User: The target is a putative prophage primase from Enterobacterales, possibly just one domain of it.

Target sequence: MLSVPFVDTEFFNGYEDGDAHARAIKRESKRYCGAVGRAWILWLSENQERAIETVICKEKAWLDSLPEEASAQVKRVAVRFALLDAAGELATHITGWSKEDCHTAIKQSFDDWLEDFGIGNREKYQVVTRARDFIQKYGLSRFQPYTYGKLNGNIDTANAMRINNLAGYLVHNRRSDGQVEYHIIPSVFEEEILQGLQKKSGFEALEEAGMLIKMEKDRFISKTISVNGTQGRFVVLIFKDED

Starting nanobody, numbered sequentially along the chain: QVQLQESGGGLVQAGGSLRLSCAASGSLLILYEVGWYRQAPGKEREFVAGIIRSGSTNYADSVKGRFTISRDNAKNTVYLQMNSLKPEDTAVYYCAVGLLIDDGEELRRGSGLDYWGQGTQVTVSS

Modelled complex:
Amino acid sequence: MLSVPFVDTEFFNGYEDGDAHARAIKRESKRYCGAVGRAWILWLSENQERAIETVICKEKAWLDSLPEEASAQVKRVAVRFALLDAAGELATHITGWSKEDCHTAIKQSFDDWLEDFGIGNREKYQVVTRARDFIQKYGLSRFQPYTYGKLNGNIDTANAMRINNLAGYLVHNRRSDGQVEYHIIPSVFEEEILQGLQKKSGFEALEEAGMLIKMEKDRFISKTISVNGTQGRFVVLIFKDED
Amino acid sequence: QVQLQESGGGLVQAGGSLRLSCAASGSLLILYEVGWYRQAPGKEREFVAGIIRSGSTNYADSVKGRFTISRDNAKNTVYLQMNSLKPEDTAVYYCAVGLLIDDGEELRRGSGLDYWGQGTQVTVSS
Repeated sequence: MLSVPFVDTEFFNGYEDGDAHARAIKRESKRYCGAVGRAWILWLSENQERAIETVICKEKAWLDSLPEEASAQVKRVAVRFALLDAAGELATHITGWSKEDCHTAIKQSFDDWLEDFGIGNREKYQVVTRARDFIQKYGLSRFQPYTYGKLNGNIDTANAMRINNLAGYLVHNRRSDGQVEYHIIPSVFEEEILQGLQKKSGFEALEEAGMLIKMEKDRFISKTISVNGTQGRFVVLIFKDED
Repeated sequence: QVQLQESGGGLVQAGGSLRLSCAASGSLLILYEVGWYRQAPGKEREFVAGIIRSGSTNYADSVKGRFTISRDNAKNTVYLQMNSLKPEDTAVYYCAVGLLIDDGEELRRGSGLDYWGQGTQVTVSS
């Protein structure tokens, strides 16, 4: 379900998320819930034609203000902000806010959301790209070969090489599709692939890209293979081409 | 902040009729596209019927001619009249509302719906 968040830029240290402004709008609605809420619903029920006309007019204006390339998701968010804008215009006699001030606040909230939405998508793309690049660059040089199911899943001594700066294990023979798995040491993943981006978002992006293999539904880092008799925890990736 | 409450479900013999109601509070239903959906045990939720803000209606092929969706703006309520019921109509029925960006396709897919009711059980005995 799509929420209606927005970004609130308040100070240069900029750490407050866009949900703060959406929460402020919800709090104003809640402060008025009792008698004001009933008065608003009664007014709407007595003025249904004006209400729907205003909503449709606002929807058209909001959608027309978007770039032609706006995605369906951006359009769906825009129509929800248009509904809030229409409600603000219709409720001025109850709330005491001018329709211009309400519109300006709602428009700013949408613009903040739109900016944050774009930043979030770039970060997800960045994580997926880094993971692909990491595997392409280091998949042979920093991964110890490991053959799964061979007499209890032994390290492949026939291909054993001294690995400088070990990143993990290249696991053969575990998948029915024949693909190898990259069992990446969690600290290497965090330092070299995430590089400060948020863990949950990064894992979700990799899962959406079909690169992340999870042994448990609710865990991103899995107990997978045994190394020297001890089962380790790894981030398990498979290689997927771009798109 | 729209709240939806379904009612009117129950047990009925094949060939019988039921009328489901979806009453809304917190906003007006005329401002939204409204859909009825159902989910039988072990099956995916499926579209049943919808009414868009213009008043145009849409139905799943499996219920067309037997079910009728309508809206009573004065009562802020949407109805689903279900006639000629069959055992395969047995399911939990949900109403849902949203603001959609195309006329009928999001409603049929069940996407873009912001508020859902808790559902009402319909059981059709053979």

Model: Every structure and outcome here is a computed view of the interface, and none is a laboratory measurement.

User: The first mutant is L28S+I101G. The binder's Leu28, in CDR1, rests against the target's Leu44, Ser45 and Gln48, while its Ile101, in CDR3, lies against the target's Ala72, Lys75, Arg76 and Val79. Gain, loss or no change?

Model: A large predicted loss, with no reliable bound arrangement. Both substitutions remove hydrophobic bulk from helical surfaces of the target, and glycine may also loosen CDR3. Since they come together, neither can take the blame alone.

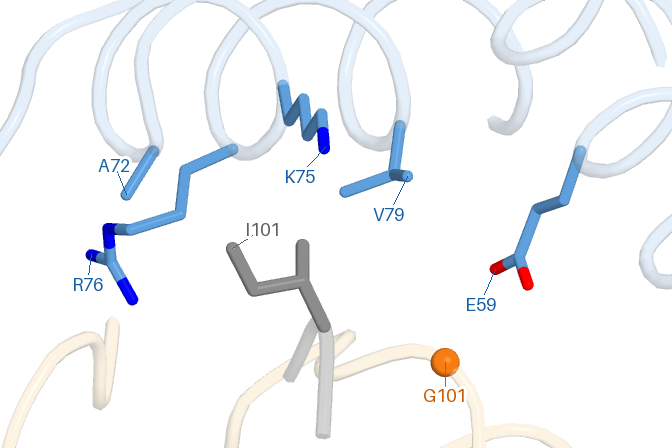
I101G laid onto the earlier pose near the target's Ala72, Lys75, Arg76 and Val79, with the old side chain gray, the new one orange and target residues blue. Only one of the repeated predictions is pictured each time, with dashes for its possible hydrogen bonds; the discussion ignores those that don't recur across predictions.

User: Suppose L28R replaces that same leucine beside the target's Leu44, Ser45 and Gln48. Would that be an upgrade?

Model: No, a severe downgrade in predicted binding. The nanobody no longer settles convincingly on the target. Arginine is long and charged, so it probably makes a poor partner for the target's nonpolar Leu44.

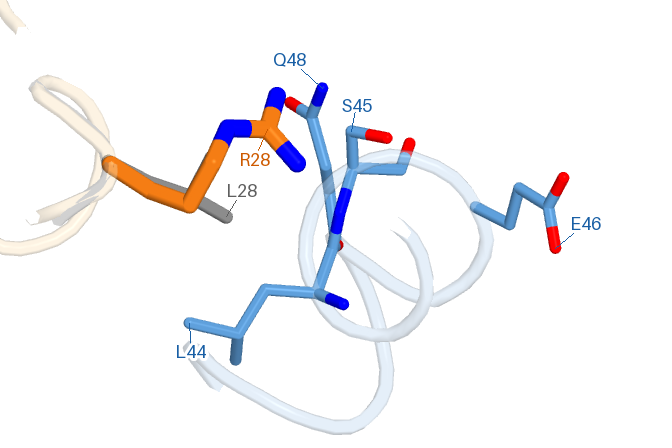
L28R laid onto the earlier pose, with the target's Leu44, Ser45, Glu46 and Gln48.

User: L28S+I101L again changes the binder residues touching the target's Leu44 and Val79 patches. Is my colleague right that it binds more poorly than the best design so far?

Model: Yes, it is predicted to bind far more poorly, and its placement is uncertain. Keeping a hydrophobic residue at binder position 101 does not rescue the design. Serine may be too small and polar at 28, although leucine's different branching at 101 could also matter.

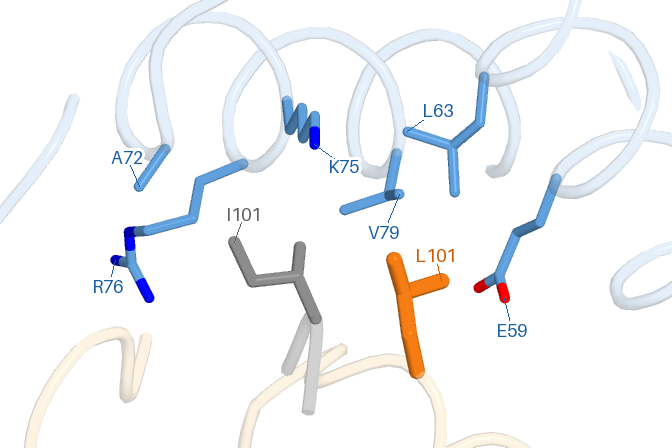
I101L laid onto the earlier pose, with the target's Ala72, Lys75, Arg76 and Val79.

User: In I101G+G112D, the binder's Ile101 is the residue against the target's Ala72, Lys75, Arg76 and Val79, and its Gly112, also in CDR3, makes a backbone hydrogen bond to the target's Arg80. Is this mutant worse at binding?

Model: Yes, much worse by prediction, with no dependable complex. Aspartate might seem a natural partner for Arg80, but glycine allows backbone shapes that other residues resist. A distorted loop, the lost isoleucine packing or both could be responsible.

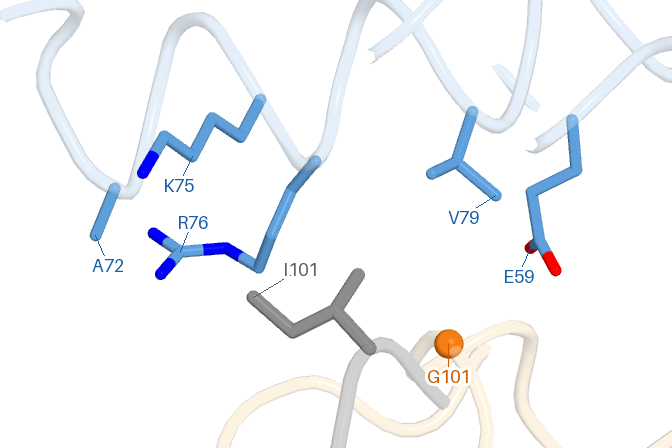
I101G, with the target's Ala72, Lys75, Arg76 and Val79.

User: The binder's Leu31, in CDR1, nestles against the target's Ala51, Ile52 and Val55. Is L31F bad news for binding?

Model: Yes, predicted binding falls. Phe31 keeps those partners and reaches the target's Leu44, and the binder's Ile30 now meets the target's Gln48. However, the binder's Leu28 loses touch with the target's Ser45 and Gln48. The larger ring seems to nudge its CDR1 neighbors out of place, so new contacts need not mean a better fit.

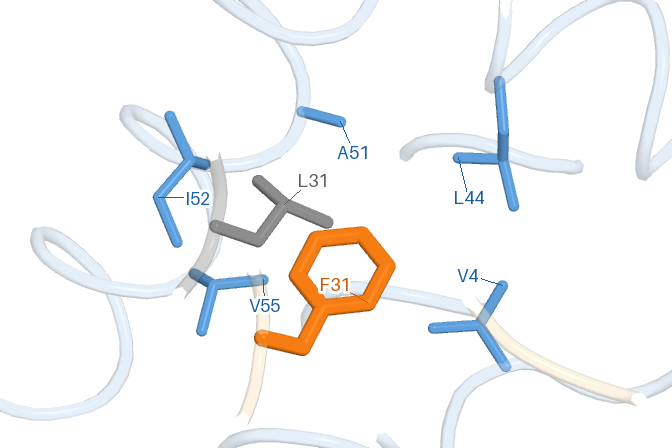
L31F, with the target's Leu44, Ala51, Ile52 and Val55.

User: The binder's Leu99, in CDR3, sits against the target's Val79, Arg80 and Leu83. Like the binder's Gly112, it hydrogen-bonds to Arg80 through its backbone. Should I expect L99I+G112D to boost binding?

Model: No, expect a steep decline, with no trustworthy binding geometry. Isoleucine branches closer to the backbone than leucine, and aspartate restricts a flexible spot. Either could disturb the way the loop meets Arg80.

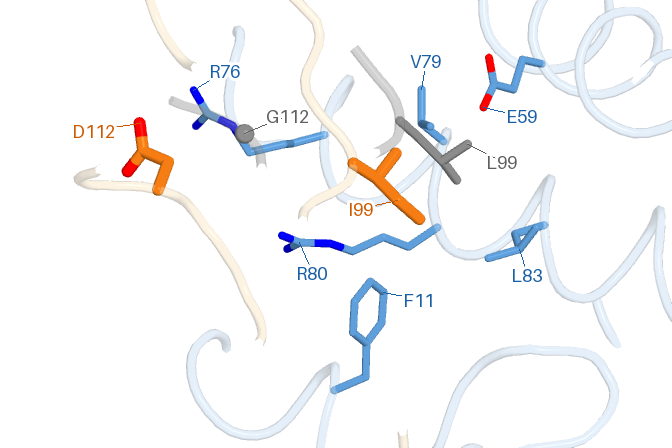
L99I+G112D, with the target's Val79, Arg80 and Leu83.

User: L99W+G112E changes the same binder pair, the leucine against the target's Val79 and Leu83 and the glycine bonded to its Arg80. Gain, loss or no change?

Model: A heavy computed loss, and the docking is again unresolved. Tryptophan may be too bulky for leucine's place, and glutamate, like aspartate, gives up glycine's freedom. Their separate effects are unknown.

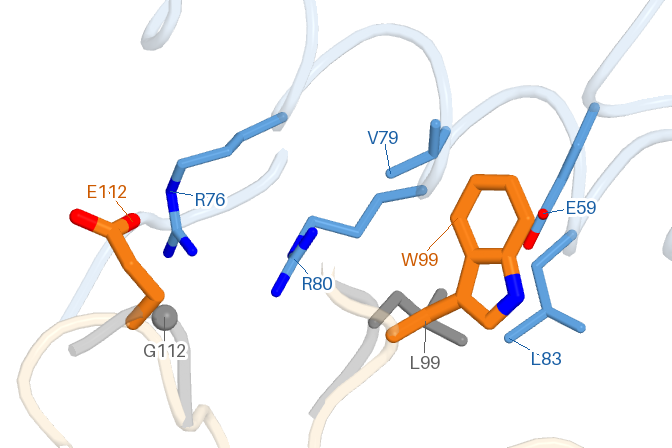
L99W+G112E laid onto the earlier pose, with the target's Arg76, Val79, Arg80 and Leu83.

User: Suppose L28I goes in, where the binder's leucine touches the target's Leu44, Ser45 and Gln48. Is that an upgrade?

Model: Yes, a predicted upgrade, and it becomes the best design so far. The nanobody shifts on the target. Its Ile28 keeps Leu44 and Gln48 but leaves Ser45, and its Ile30 gains contact with the target's Gln48. Isoleucine retains the size and nonpolar character that serine and arginine abandon, and its shape may seat CDR1 better.

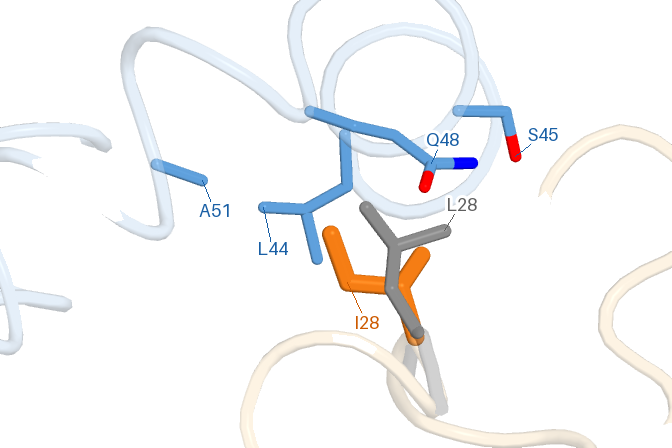
L28I, with the target's Leu44, Ser45, Gln48 and Ala51.

User: With Ile28 carried forward, consider D114A. The binder's Asp114, in CDR3, forms a salt bridge with the target's Arg80. My colleague thinks this mutant binds more poorly. Is that true?

Model: Yes, the predicted drop is large, and no clear binding mode remains. Alanine cannot pair with arginine's positive charge. This substitution is made alone, which suggests the salt bridge is an important anchor.

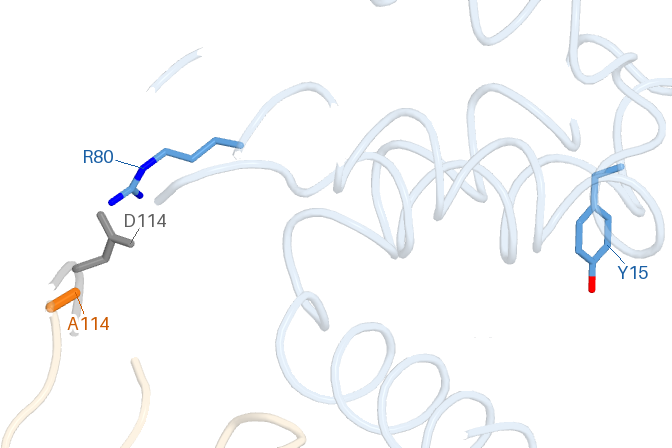
D114A, with the target's Tyr15 and Arg80.

User: I28L+L99I changes the binder's Ile28, against the target's Leu44 and Gln48, and its Leu99, against the target's Val79, Arg80 and Leu83. Is it worse than the best design so far?

Model: Yes, far worse in the prediction, without a credible pose. Restoring Leu28 makes this simply the starting nanobody with L99I. The start does have a defined pose, so its disappearance points to Ile99. Branching next to the backbone probably suits this site poorly.

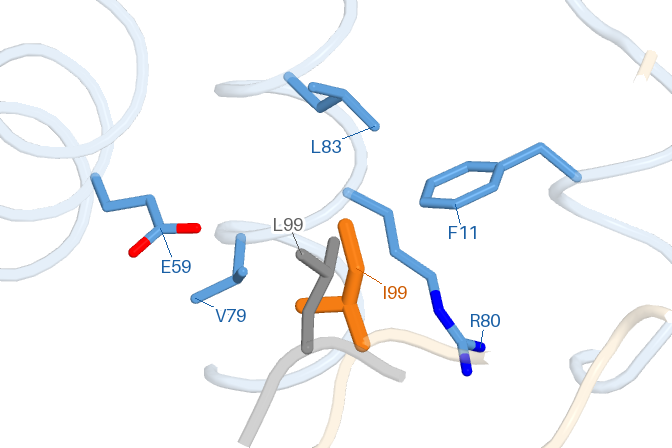
L99I, with the target's Phe11, Val79, Arg80 and Leu83.

User: The binder's Glu33 and Val34, in CDR1, make no lasting contact with the target. Is E33D+V34T bad news?

Model: No, it is good news for predicted binding, and both substitutions join Ile28 in the best design so far. The pose shifts, yet neither Asp33 nor Thr34 touches the target consistently, so their contacts do not explain the gain. An indirect effect on loop shape is possible, and neither can be credited separately.

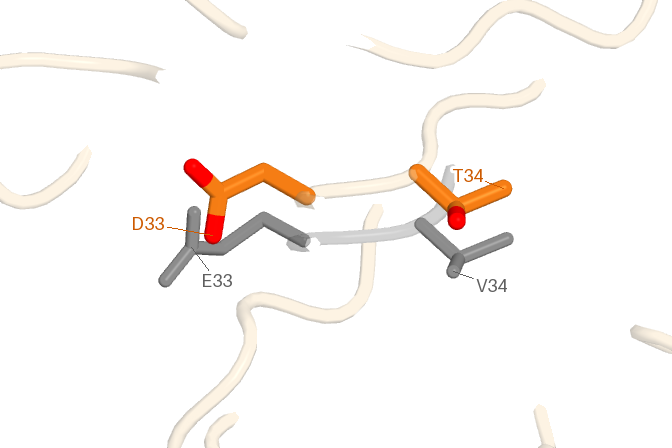
E33D+V34T, with no target residue close enough to be drawn.

User: The binder's Gly104 and Ser111, in CDR3, also have no stable partner on the target. Should I expect a boost from G104P+S111R?

Model: No, expect a sharp decline, with the nanobody's position left in doubt. No direct contact accounts for it. Proline stiffens a backbone and arginine adds bulk and charge, so either might reshape the loop.

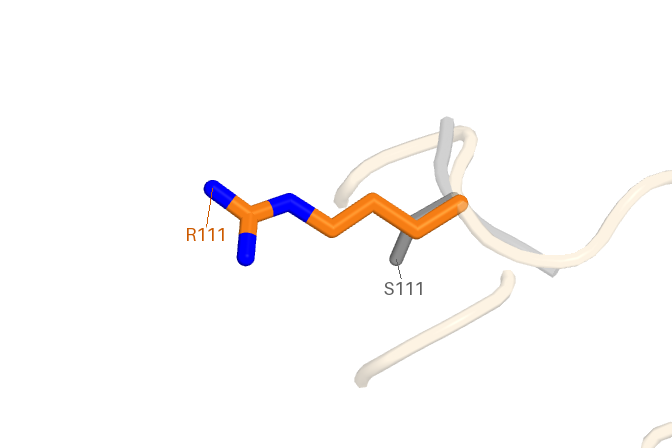
S111R laid onto the earlier pose, with no target residue close enough to be drawn.

User: S111R+L113I changes that serine and the binder's Leu113, another CDR3 residue without a regular target contact. Gain, loss or no change?

Model: A major predicted loss, with no settled complex. These positions flank the binder's Gly112, so they might disturb its hydrogen bond to the target's Arg80. This mutant shares Arg111 with the previous one, but the pairs cannot establish it as the cause.

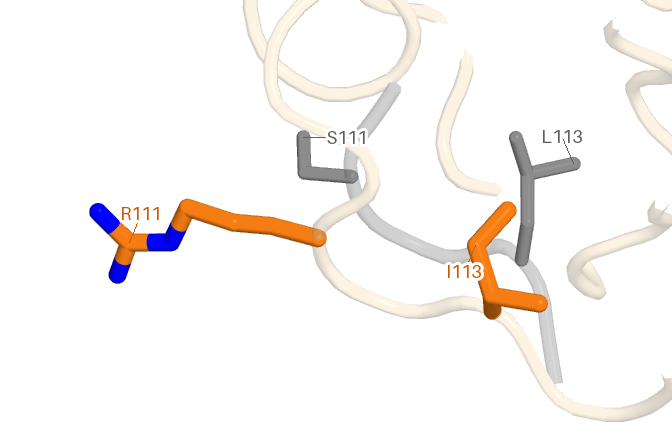
S111R+L113I, with no target residue close enough to be drawn.

User: Suppose S111R is made alone, replacing just that noncontacting serine. Would it be an upgrade?

Model: No, a large computed downgrade, again without a convincing pose. Arg111 is therefore enough to do the damage, and Pro104 and Ile113 cannot be judged from those pairs. The contacts give no explanation, but extra positive charge may be unwelcome in a loop facing the target's Arg76 and Arg80, or the loop may need a small residue here.

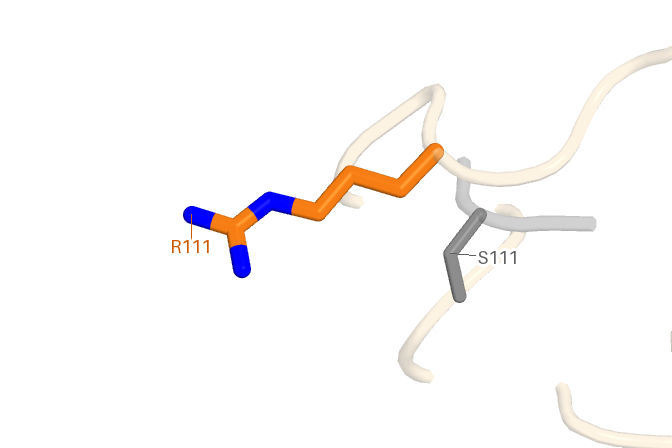
S111R, with no target residue close enough to be drawn.

User: For I101V+D114E, the binder's Ile101 lies against the target's Ala72, Lys75, Arg76 and Val79. Its Asp114 pairs with the target's Arg80 and now also touches Phe11. Is my colleague right to expect poorer binding?

Model: Yes, predicted binding is weaker, though the pose survives. Val101 keeps Lys75, Arg76 and Val79 but no longer reaches Ala72. Glu114 keeps the salt bridge but loses Phe11. Exact side-chain length seems to matter, although the decline cannot be assigned to either substitution.

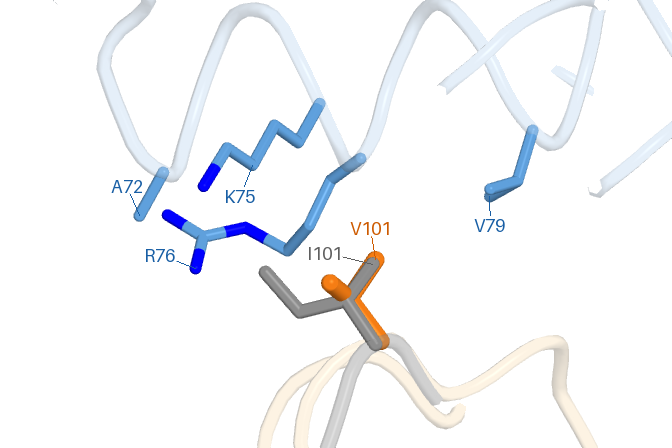
I101V, with the target's Ala72, Lys75, Arg76 and Val79.

User: Which design comes out best overall?

Model: The nanobody with L28I+E33D+V34T. It is predicted to bind far better than the start, with moderate confidence in the modelled interface.

Its sequence is: QVQLQESGGGLVQAGGSLRLSCAASGSILILYDTGWYRQAPGKEREFVAGIIRSGSTNYADSVKGRFTISRDNAKNTVYLQMNSLKPEDTAVYYCAVGLLIDDGEELRRGSGLDYWGQGTQVTVSS

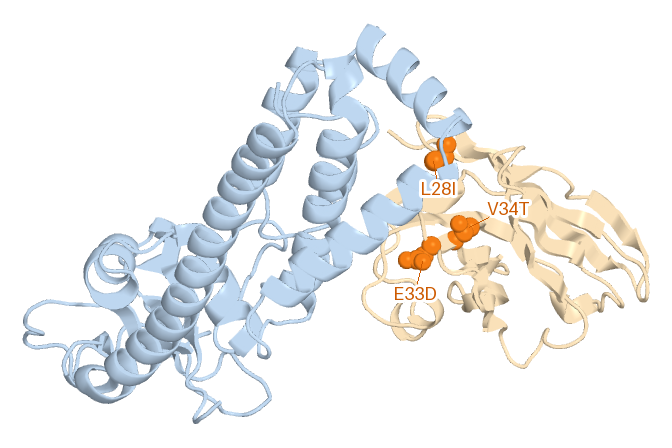
The whole final complex, with the target pale blue, the binder pale orange and the side chains that differ from the start as orange spheres.

User: What does this target want from a binder?

Model: The predictions favor medium-sized aliphatic side chains against its helices. In CDR1, that means Ile28 on the target's Leu44 and Gln48, Ile30 on Gln48 and Ile52, and Leu31 on Ala51, Ile52 and Val55. In CDR3, it means Leu99 on the target's Phe11, Val79, Arg80 and Leu83, and Ile101 on the stretch from Ala72 to Val79.

The target's Arg80 appears to be the polar anchor, pairing with the binder's Asp114 and hydrogen-bonding to the backbone at Leu99 and Gly112. The binder's Glu106 and Arg53 also form salt bridges with the target's Arg76 and Glu59, respectively, though neither is varied here. Away from direct contact, the binder's Asp33 and Thr34 are favored as a pair.

The predictions argue against arginine at binder positions 28 or 111, phenylalanine at 31, isoleucine at 99 and alanine at 114. Serine at 28, tryptophan at 99, replacements for Ile101, acidic residues at 112 and glutamate at 114 appear only in losing combinations, so they warrant caution without being individually ruled out.